# Single replacements in an antibody Fv against ribosomal protein bS6

The target was the small ribosomal subunit protein bS6 from Bacteroidota.

Target sequence: MKRHYETVFILTPVLSQIKVEETVEKIQNFLKEKNAMVEYHESWGLKKLAYSINNKTTGYYELIQFQIDYTKASKNKNIISDLDLNFKRDEKVIRFLTVKLDKYALVYAKNRIQKIKSFKIDNYDR

Starting Fv, numbered sequentially along each chain: VH: QVQLVQSGAEVKKPGASVKVSCKAFGYTFLEASIHWVRQAPGQGLEWVGWINPEFDVTRYAQKFQGRVTMTRDTSISTAYMELSRLRSDDTAVYYCARRRNIYGRGLDSWGQGTMVTVSS VL: DIQMTQSPSSVSASVGDRVTIACQASQQLYVNFNWYQQRPGKAPQLLIYYIDKLQSGVPSRFSGSGSGTDFTLTINSLQPEDFATYYCQQSKLSRYTFGGGTKLEIK

Predicted structure:
């Protein structure tokens, strides 16, 4: 039982390109350590936000696609919530959105930038 | 079936530009990125860059930054690669190849290649 | 920049032999590592994706393995159609690099 996900996250525009790459590597390592398989990464560069966040009007958009094999040990069952917590605790991340890819993936893919721009980062639970 | 059909061979002089086209068939053009990969005679594969046609996002290999431009026309499902200030060592076969944006597994379909010859 | 070093650059083998081709990355990779086969005069074709997953239509005599910086393509029981050039490829951080290739020739 394998499920595919996509996460789009936005990094603060004050980062150097090296720091952007290091942050992406940290997220990929986190997924690997949780037995998720990273399938794809794409950098979309500096883009305008839908509204100001922490006095920033732009951010670095990053996209990662991964799969989780839920037939493995129970450590896999909380990966999405653990990823979201990791994003919330990282001061370099100003927005993120993780979605499951399914039969509606085309519609999601067409609208993903607009969706991530509207998602509030405060929407997490302890 | 998925097919990428490229424009024909080109002969160019040093300093000129070349624009190679890659027309996609058999899949939804916006659902995959198009990569460009070249191969000089008797040499290995060299990645030039990619374009995501849905968002018009590109990434180029450092070696080609400032000389290459990748574009697309979504109305005719066609990607383009333009290389400027050509040199003799740009002589190569230029391939387009696709990578699916969802459930992608690498460069899973390749064009037939376009020979670009740069000579005086 | 991630450099990919393939070895050997060429190998001679007979039909039925087992052949192993190595590829080393200059940095650690995850699953973003693929193998391609290119027959003479043809475009490359995807052979193995995510280190060890066979692309559709690829015979089971091909296998991939490795992790970190060291990766291997193995062909068990070579067939005449396997004489080609093989390329490894990484795609870490959306930047692609191919190895130099390994030409597999009939002995």
């Amino acid at each position: 039982m394998k499920r595919h996900y996509e996460t789009v996250f936005i990094l603060t525009p004050v980062l150097s390109q090296i720091k952007v790459e290091e942050t992406v590597e940290k997220i990929q390592n986190f997924l690997k350590e949780k037995n998720a398989m990273v399938e794809y990464h794409e950098s979309w560069g500096l883009k305008k936000l839908a509204y100001s966040i922490n006095n920033k009007t732009t951010g670095y958009y990053e996209l990662i696609q991964f799969q989780i094999d839920y037939t493995k040990a129970s450590k896999n069952k909380n990966i999405i919530s653990d990823l979201d917590l990791n994003f919330k605790r990282d001061e370099k991340v100003i927005r993120f959105l993780t979605v499951k890819l399914d039969k509606y993936a085309l519609v999601y893919a067409k609208n993903r930038i607009q969706k991530i721009k509207s998602f509030k980062i405060d929407n997490y639970d302890r | 079936q998925v097919q990428l059909v490229q424009s024909g061979a080109e002969v160019k002089k040093p300093g000129a530009s070349v624009k190679v086209s890659c027309k996609a068939f058999g899949y939804t053009f916006l659902e995959a990125s198009i990569h460009w990969v070249r191969q000089a005679p008797g040499q290995g594969l060299e990645w030039v860059g990619w374009i995501n046609p849905e968002f018009d996002v590109t990434r180029y290999a450092q070696k080609f930054q400032g000389r290459v431009t990748m574009t697309r026309d979504t109305s005719i499902s066609t990607a383009y690669m333009e290389l400027s200030r050509l040199r003799s060592d740009d002589t190569a076969v230029y391939y387009c190849a696709r990578r699916r944006n969802i459930y992608g597994r690498g460069l899973d379909s390749w064009g037939q290649g376009t020979m670009v010859t740069v000579s005086s | 920049d991630i450099q990919m070093t393939q070895s050997p650059s060429s190998v001679s083998a007979s039909v039925g032999d087992r052949v192993t081709i190595a590829c080393q990355a200059s940095q650690q990779l995850y699953v973003n590592f693929n193998w391609y086969q290119q027959r003479p005069g043809k475009a490359p074709q995807l052979l193995i994706y995510y280190i060890d997953k066979l692309q559709s239509g690829v015979p089971s005599r091909f296998s991939g393995s490795g992790s970190g910086t060291d990766f291997t393509l193995t062909i068990n029981s070579l067939q005449p159609e396997d004489f080609a050039t093989y390329y490894c490829q990484q795609s870490k951080l959306s930047r692609y690099t191919f190895g130099g290739g390994t030409k597999l020739e009939i002995k």

All structures and binding outcomes described here were computed, not measured.

## Light L93T

Light L93T, in CDR-L3, was strongly disfavored by the calculation, so the starting design remained the baseline. Leu93 had rested against target Glu21, Val24 and His41, whereas the mutant could not be placed reliably. Threonine may have been too short and polar for this site between helix and strand.

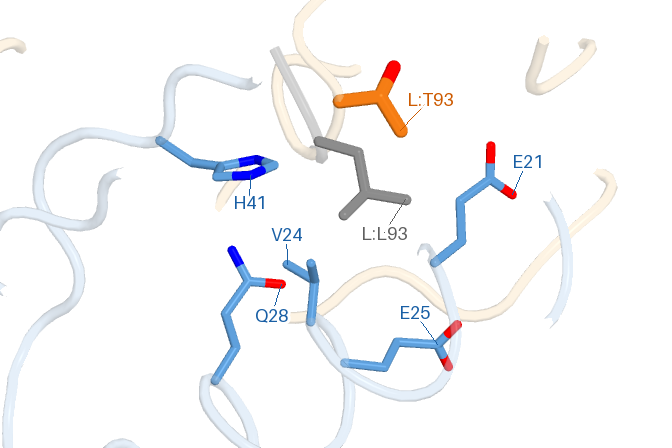
Light L93T, with the old side chain in gray, the new one in orange, and target residues including Glu21, Val24 and His41 in blue. Only one of the repeated predictions is pictured each time, with dashes for its possible hydrogen bonds; only those that persist from model to model count as bonds in the text.

## Heavy R99K

The calculation strongly disfavored heavy R99K, in CDR-H3. Arg99 had lain against target Tyr40, and lysine gave no dependable binding geometry. Since the charge was retained, arginine's reach or flat guanidinium group probably mattered.

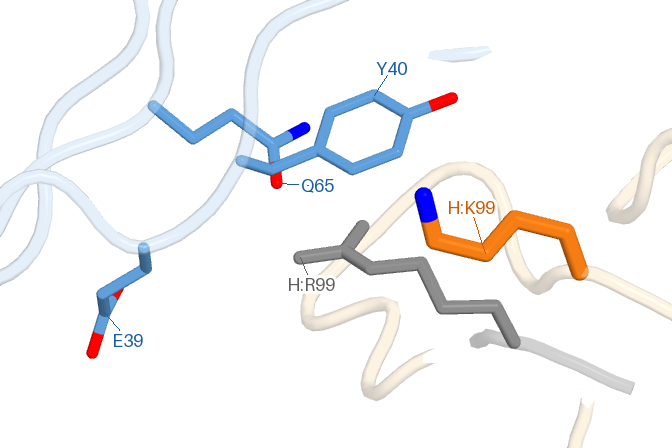
Heavy R99K with target Glu39, Tyr40 and Gln65.

## Heavy Y103F

Heavy Y103F, in CDR-H3, was favored and became the baseline. Both rings contacted target His4 and Leu101, so the contacts did not explain the gain. Removing the hydroxyl may have made the ring easier to bury.

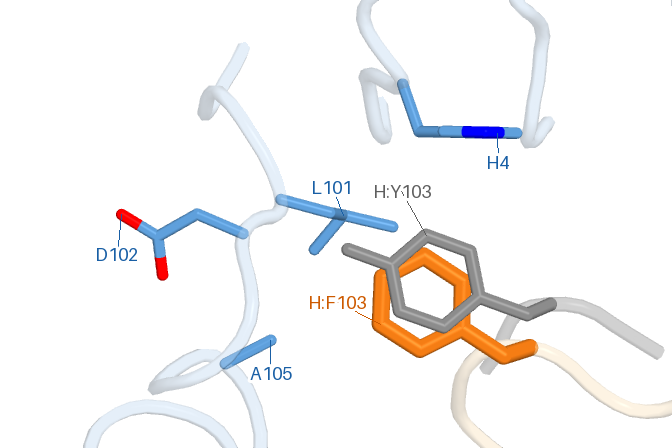
Heavy Y103F with target His4, Leu101, Asp102 and Ala105.

## Light Y50A

The CDR-L2 replacement light Y50A was disfavored. Tyr50 had leaned on target Glu39, while alanine made no consistent contact. Hydrogen bonds from heavy Asn52 to target Glu42 and heavy Arg59 to target Ser43 also disappeared, suggesting that the ring helped position the whole Fv.

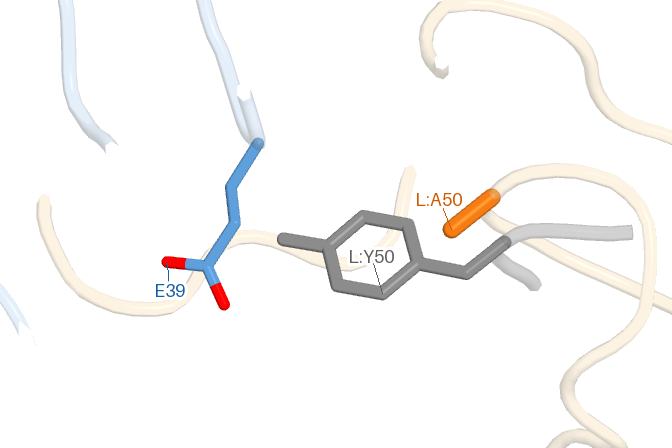
Light Y50A with target Glu39.

## Light Y30F

The calculation favored light Y30F, in CDR-L1, and it was carried forward. Tyr30 had hydrogen-bonded to target Asn29 and touched Lys32. Phenylalanine gave up that bond but settled against target Gln28, Asn29 and Lys32 on the helix and Val38 on the strand. Light Val31 also gained a backbone hydrogen bond with target Val38. Closer seating apparently outweighed the lost polar contact.

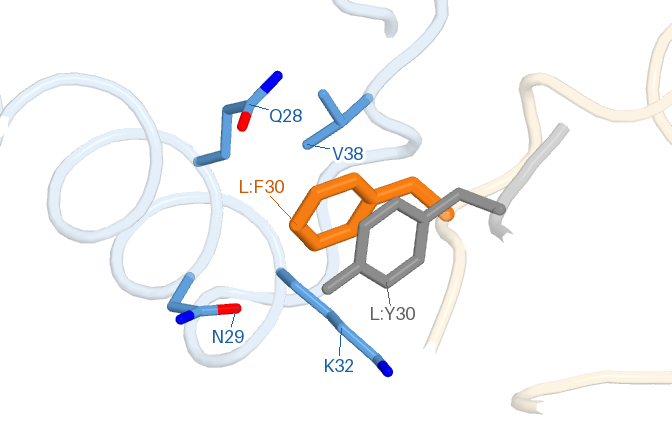
Light Y30F with target Gln28, Asn29, Lys32 and Val38.

## Light V31L

Light V31L, in CDR-L1, was strongly disfavored. Leucine kept valine's contacts with target Met37 and Glu39 and the backbone bond to Val38, against which it now also packed. However, heavy Arg59 lost its hydrogen bond to target Ser43, and light Lys92 its packing against target Glu25. The larger side chain may have shifted the Fv.

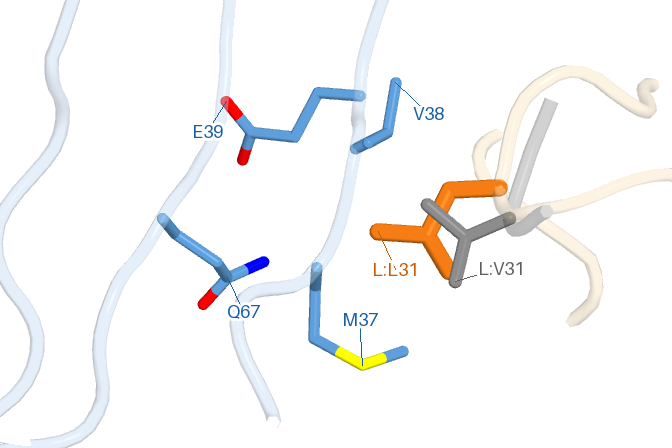
Light V31L with target Met37, Val38, Glu39 and Gln67.

## Light S94G

In CDR-L3, light S94G was heavily disfavored by the calculation. Ser94 had formed a hydrogen-bond network with target His41 and the backbone of Glu42 and Ser43, whereas glycine held no stable contact. Light Phe30 and Val31 also lost their contacts with target Val38, and light Lys92 its packing against target Glu25. Losing the hydroxyl and adding flexibility probably released an anchor on the strand.

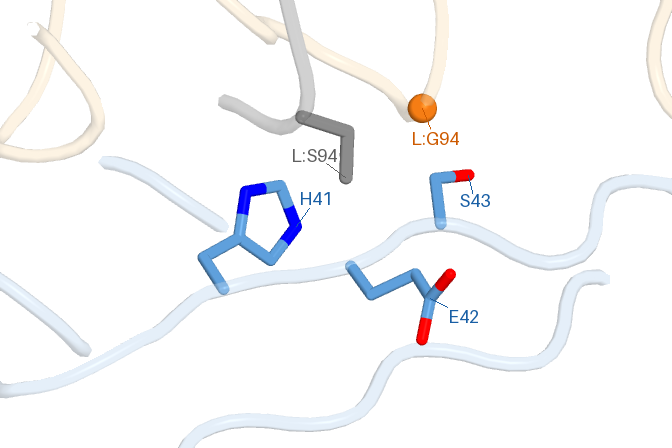
Light S94G with target His41, Glu42 and Ser43.

## Heavy F55Y

The calculation was essentially indifferent to heavy F55Y, in CDR-H2, and the baseline kept Phe55. Tyrosine preserved the contacts with target Trp44 and Ile113 but not Ile116, while light Asn32 gained one with target Glu39. The hydroxyl seemed tolerable as long as the ring remained.

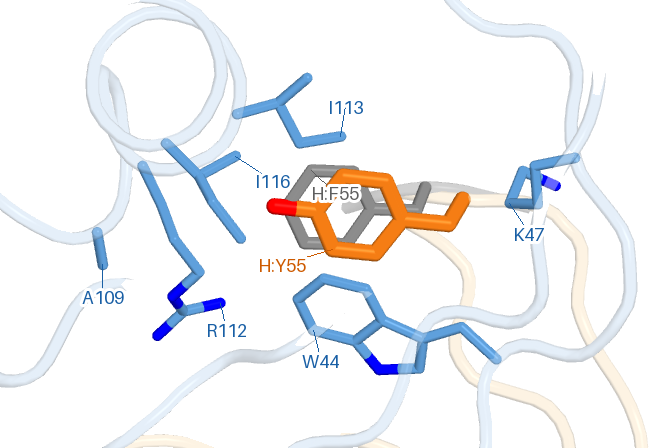
Heavy F55Y with target residues including Trp44, Ile113 and Ile116.

## Heavy N52R

The CDR-H2 mutant heavy N52R was strongly disfavored. Asn52 had touched and hydrogen-bonded to target Glu42; arginine formed a salt bridge there and reached target Trp44. Heavy Glu54 gained contact with target Lys110, but light Ser94 lost a hydrogen bond to target His41. Accommodating the long side chain may have cost more than the new contacts returned.

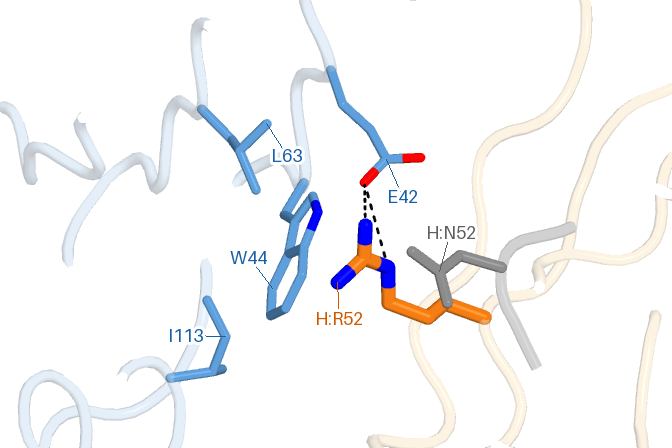
Heavy N52R with target Glu42, Trp44, Leu63 and Ile113.

## Heavy F55D

Heavy F55D was disfavored by a wide margin. Phe55 had covered target Trp44, Ile113 and Ile116, and the mutant yielded no trustworthy model of the complex. A small charged group was presumably a poor match for this hydrophobic patch.

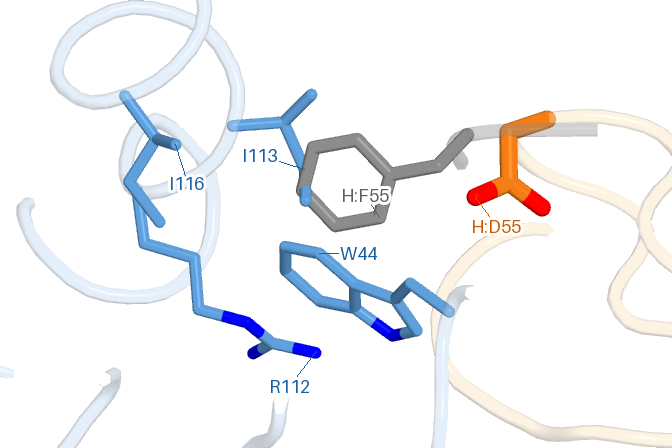
Heavy F55D with target Trp44, Arg112, Ile113 and Ile116.

## Heavy N101I

In CDR-H3, heavy N101I was favored by the calculation and joined the baseline. Like asparagine, isoleucine hydrogen-bonded through its backbone to target Gln65, but it also packed against target Tyr40. Heavy Ser33 gained a hydrogen bond to target Glu42 as well. With the backbone supplying the polar contact, a nonpolar side chain probably made better use of the neighboring ring.

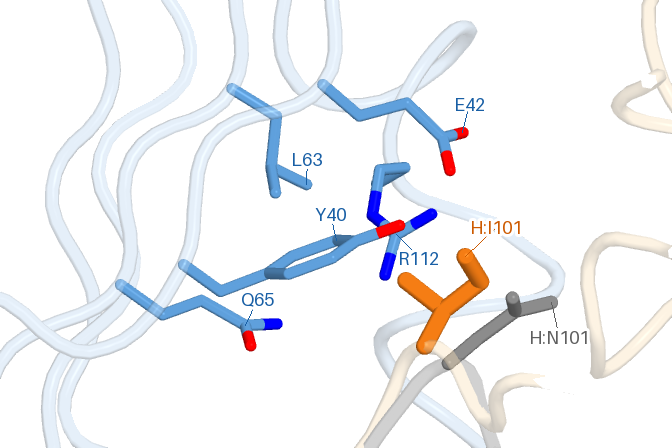
Heavy N101I with target residues including Tyr40, Leu63 and Gln65.

## Light L93F

The calculation strongly disfavored light L93F. In this baseline, Leu93 sat against target Val24. Phenylalanine instead met target Glu21 and Glu25 and made a backbone hydrogen bond to His41, while heavy Ile101 lost contact with target Tyr40. The ring apparently did not fit where leucine had.

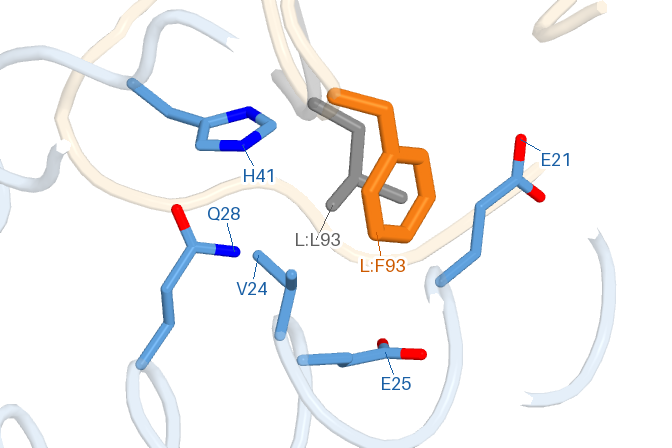
Light L93F with target residues including Glu21, Val24 and Glu25.

## Light L93Y

Light L93Y was also strongly disfavored. Tyrosine exchanged the contact with target Val24 for packing and a hydrogen bond at Glu25. Light Lys92 no longer packed against that glutamate, nor light Phe30 against target Asn29. Together with the threonine and phenylalanine mutants, this suggested a need for a medium-sized aliphatic side chain.

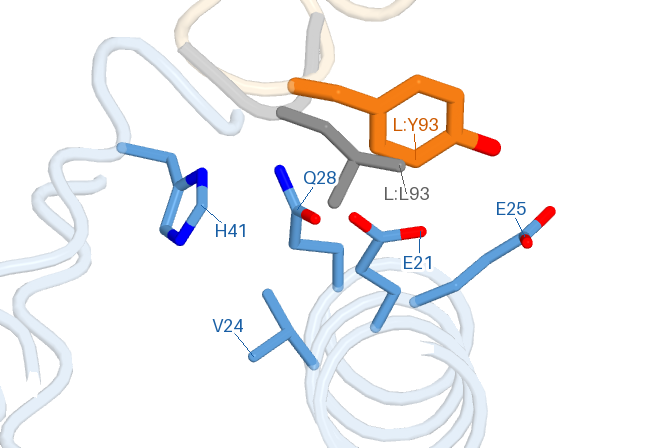
Light L93Y with target residues including Val24, Glu25 and Gln28.

## Heavy I101D

Heavy I101D was heavily disfavored relative to the baseline. Ile101 had engaged target Tyr40 and Gln65, but the mutant's placement was too uncertain to assign contacts. Burying a carboxylate beside the aromatic ring was probably costly.

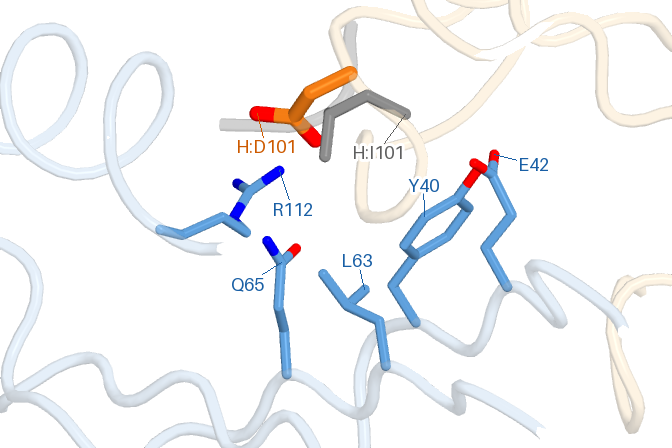
Heavy I101D, superimposed on the baseline's pose, with target residues including Tyr40 and Gln65.

## Heavy N52W

The calculation disfavored heavy N52W by a large margin. Asn52 had hydrogen-bonded to target Glu42, and no reliable complex emerged with tryptophan. As with arginine, limited room was a plausible cause.

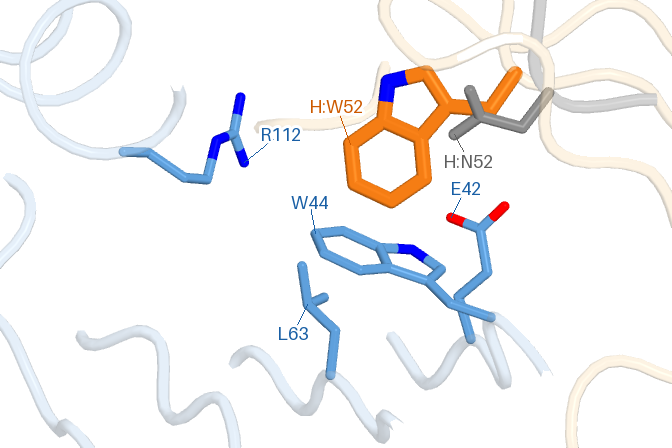
Heavy N52W with target Glu42, Trp44, Leu63 and Arg112.

## Heavy I101T

Heavy I101T was disfavored, and the baseline stood. Threonine kept the backbone bond to target Gln65 but lost the packing against Tyr40, although light Leu93 gained contact with target Glu25. Both side chains are β-branched, so isoleucine's advantage likely came from its larger nonpolar surface.

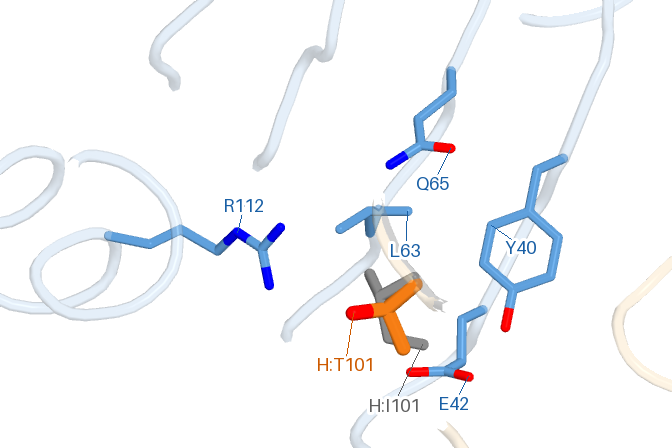
Heavy I101T with target residues including Tyr40, Leu63 and Gln65.

## Heavy N101I and Y103F with light Y30F

The best design carried heavy N101I, heavy Y103F and light Y30F. The calculation strongly favored it over the start, and its interface was predicted with confidence.

Final Fv: VH: QVQLVQSGAEVKKPGASVKVSCKAFGYTFLEASIHWVRQAPGQGLEWVGWINPEFDVTRYAQKFQGRVTMTRDTSISTAYMELSRLRSDDTAVYYCARRRIIFGRGLDSWGQGTMVTVSS VL: DIQMTQSPSSVSASVGDRVTIACQASQQLFVNFNWYQQRPGKAPQLLIYYIDKLQSGVPSRFSGSGSGTDFTLTINSLQPEDFATYYCQQSKLSRYTFGGGTKLEIK

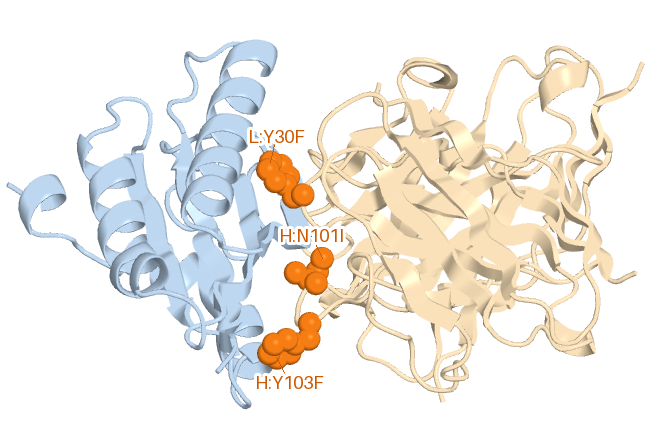
The final complex, with the target in pale blue, the Fv in pale orange, and the side chains changed from the start as orange spheres.

The predictions favored nonpolar packing around a hydrogen-bonded anchor. Light Ser94 held the target strand at His41 and Glu42, while the compact polar side chains of heavy Ser33 and Asn52 bonded to Glu42. Phenylalanine was preferred to tyrosine at light 30, against the target helix, and at heavy 103, against target His4 and Leu101. Target Tyr40 was best served by isoleucine at heavy 101 and arginine at heavy 99. Aromatic rings suited heavy 55, over target Trp44 and Ile113, and light 50, beside target Glu39. Light Val31 and Leu93 appeared to supply closely fitted aliphatic shapes.

The predictions disfavored extra bulk at light 31, light 93 and heavy 52, even where it brought new contacts. They also weighed against aspartate or threonine at the nonpolar sites tested, lysine in place of heavy Arg99, and trimming back light Tyr50 or Ser94.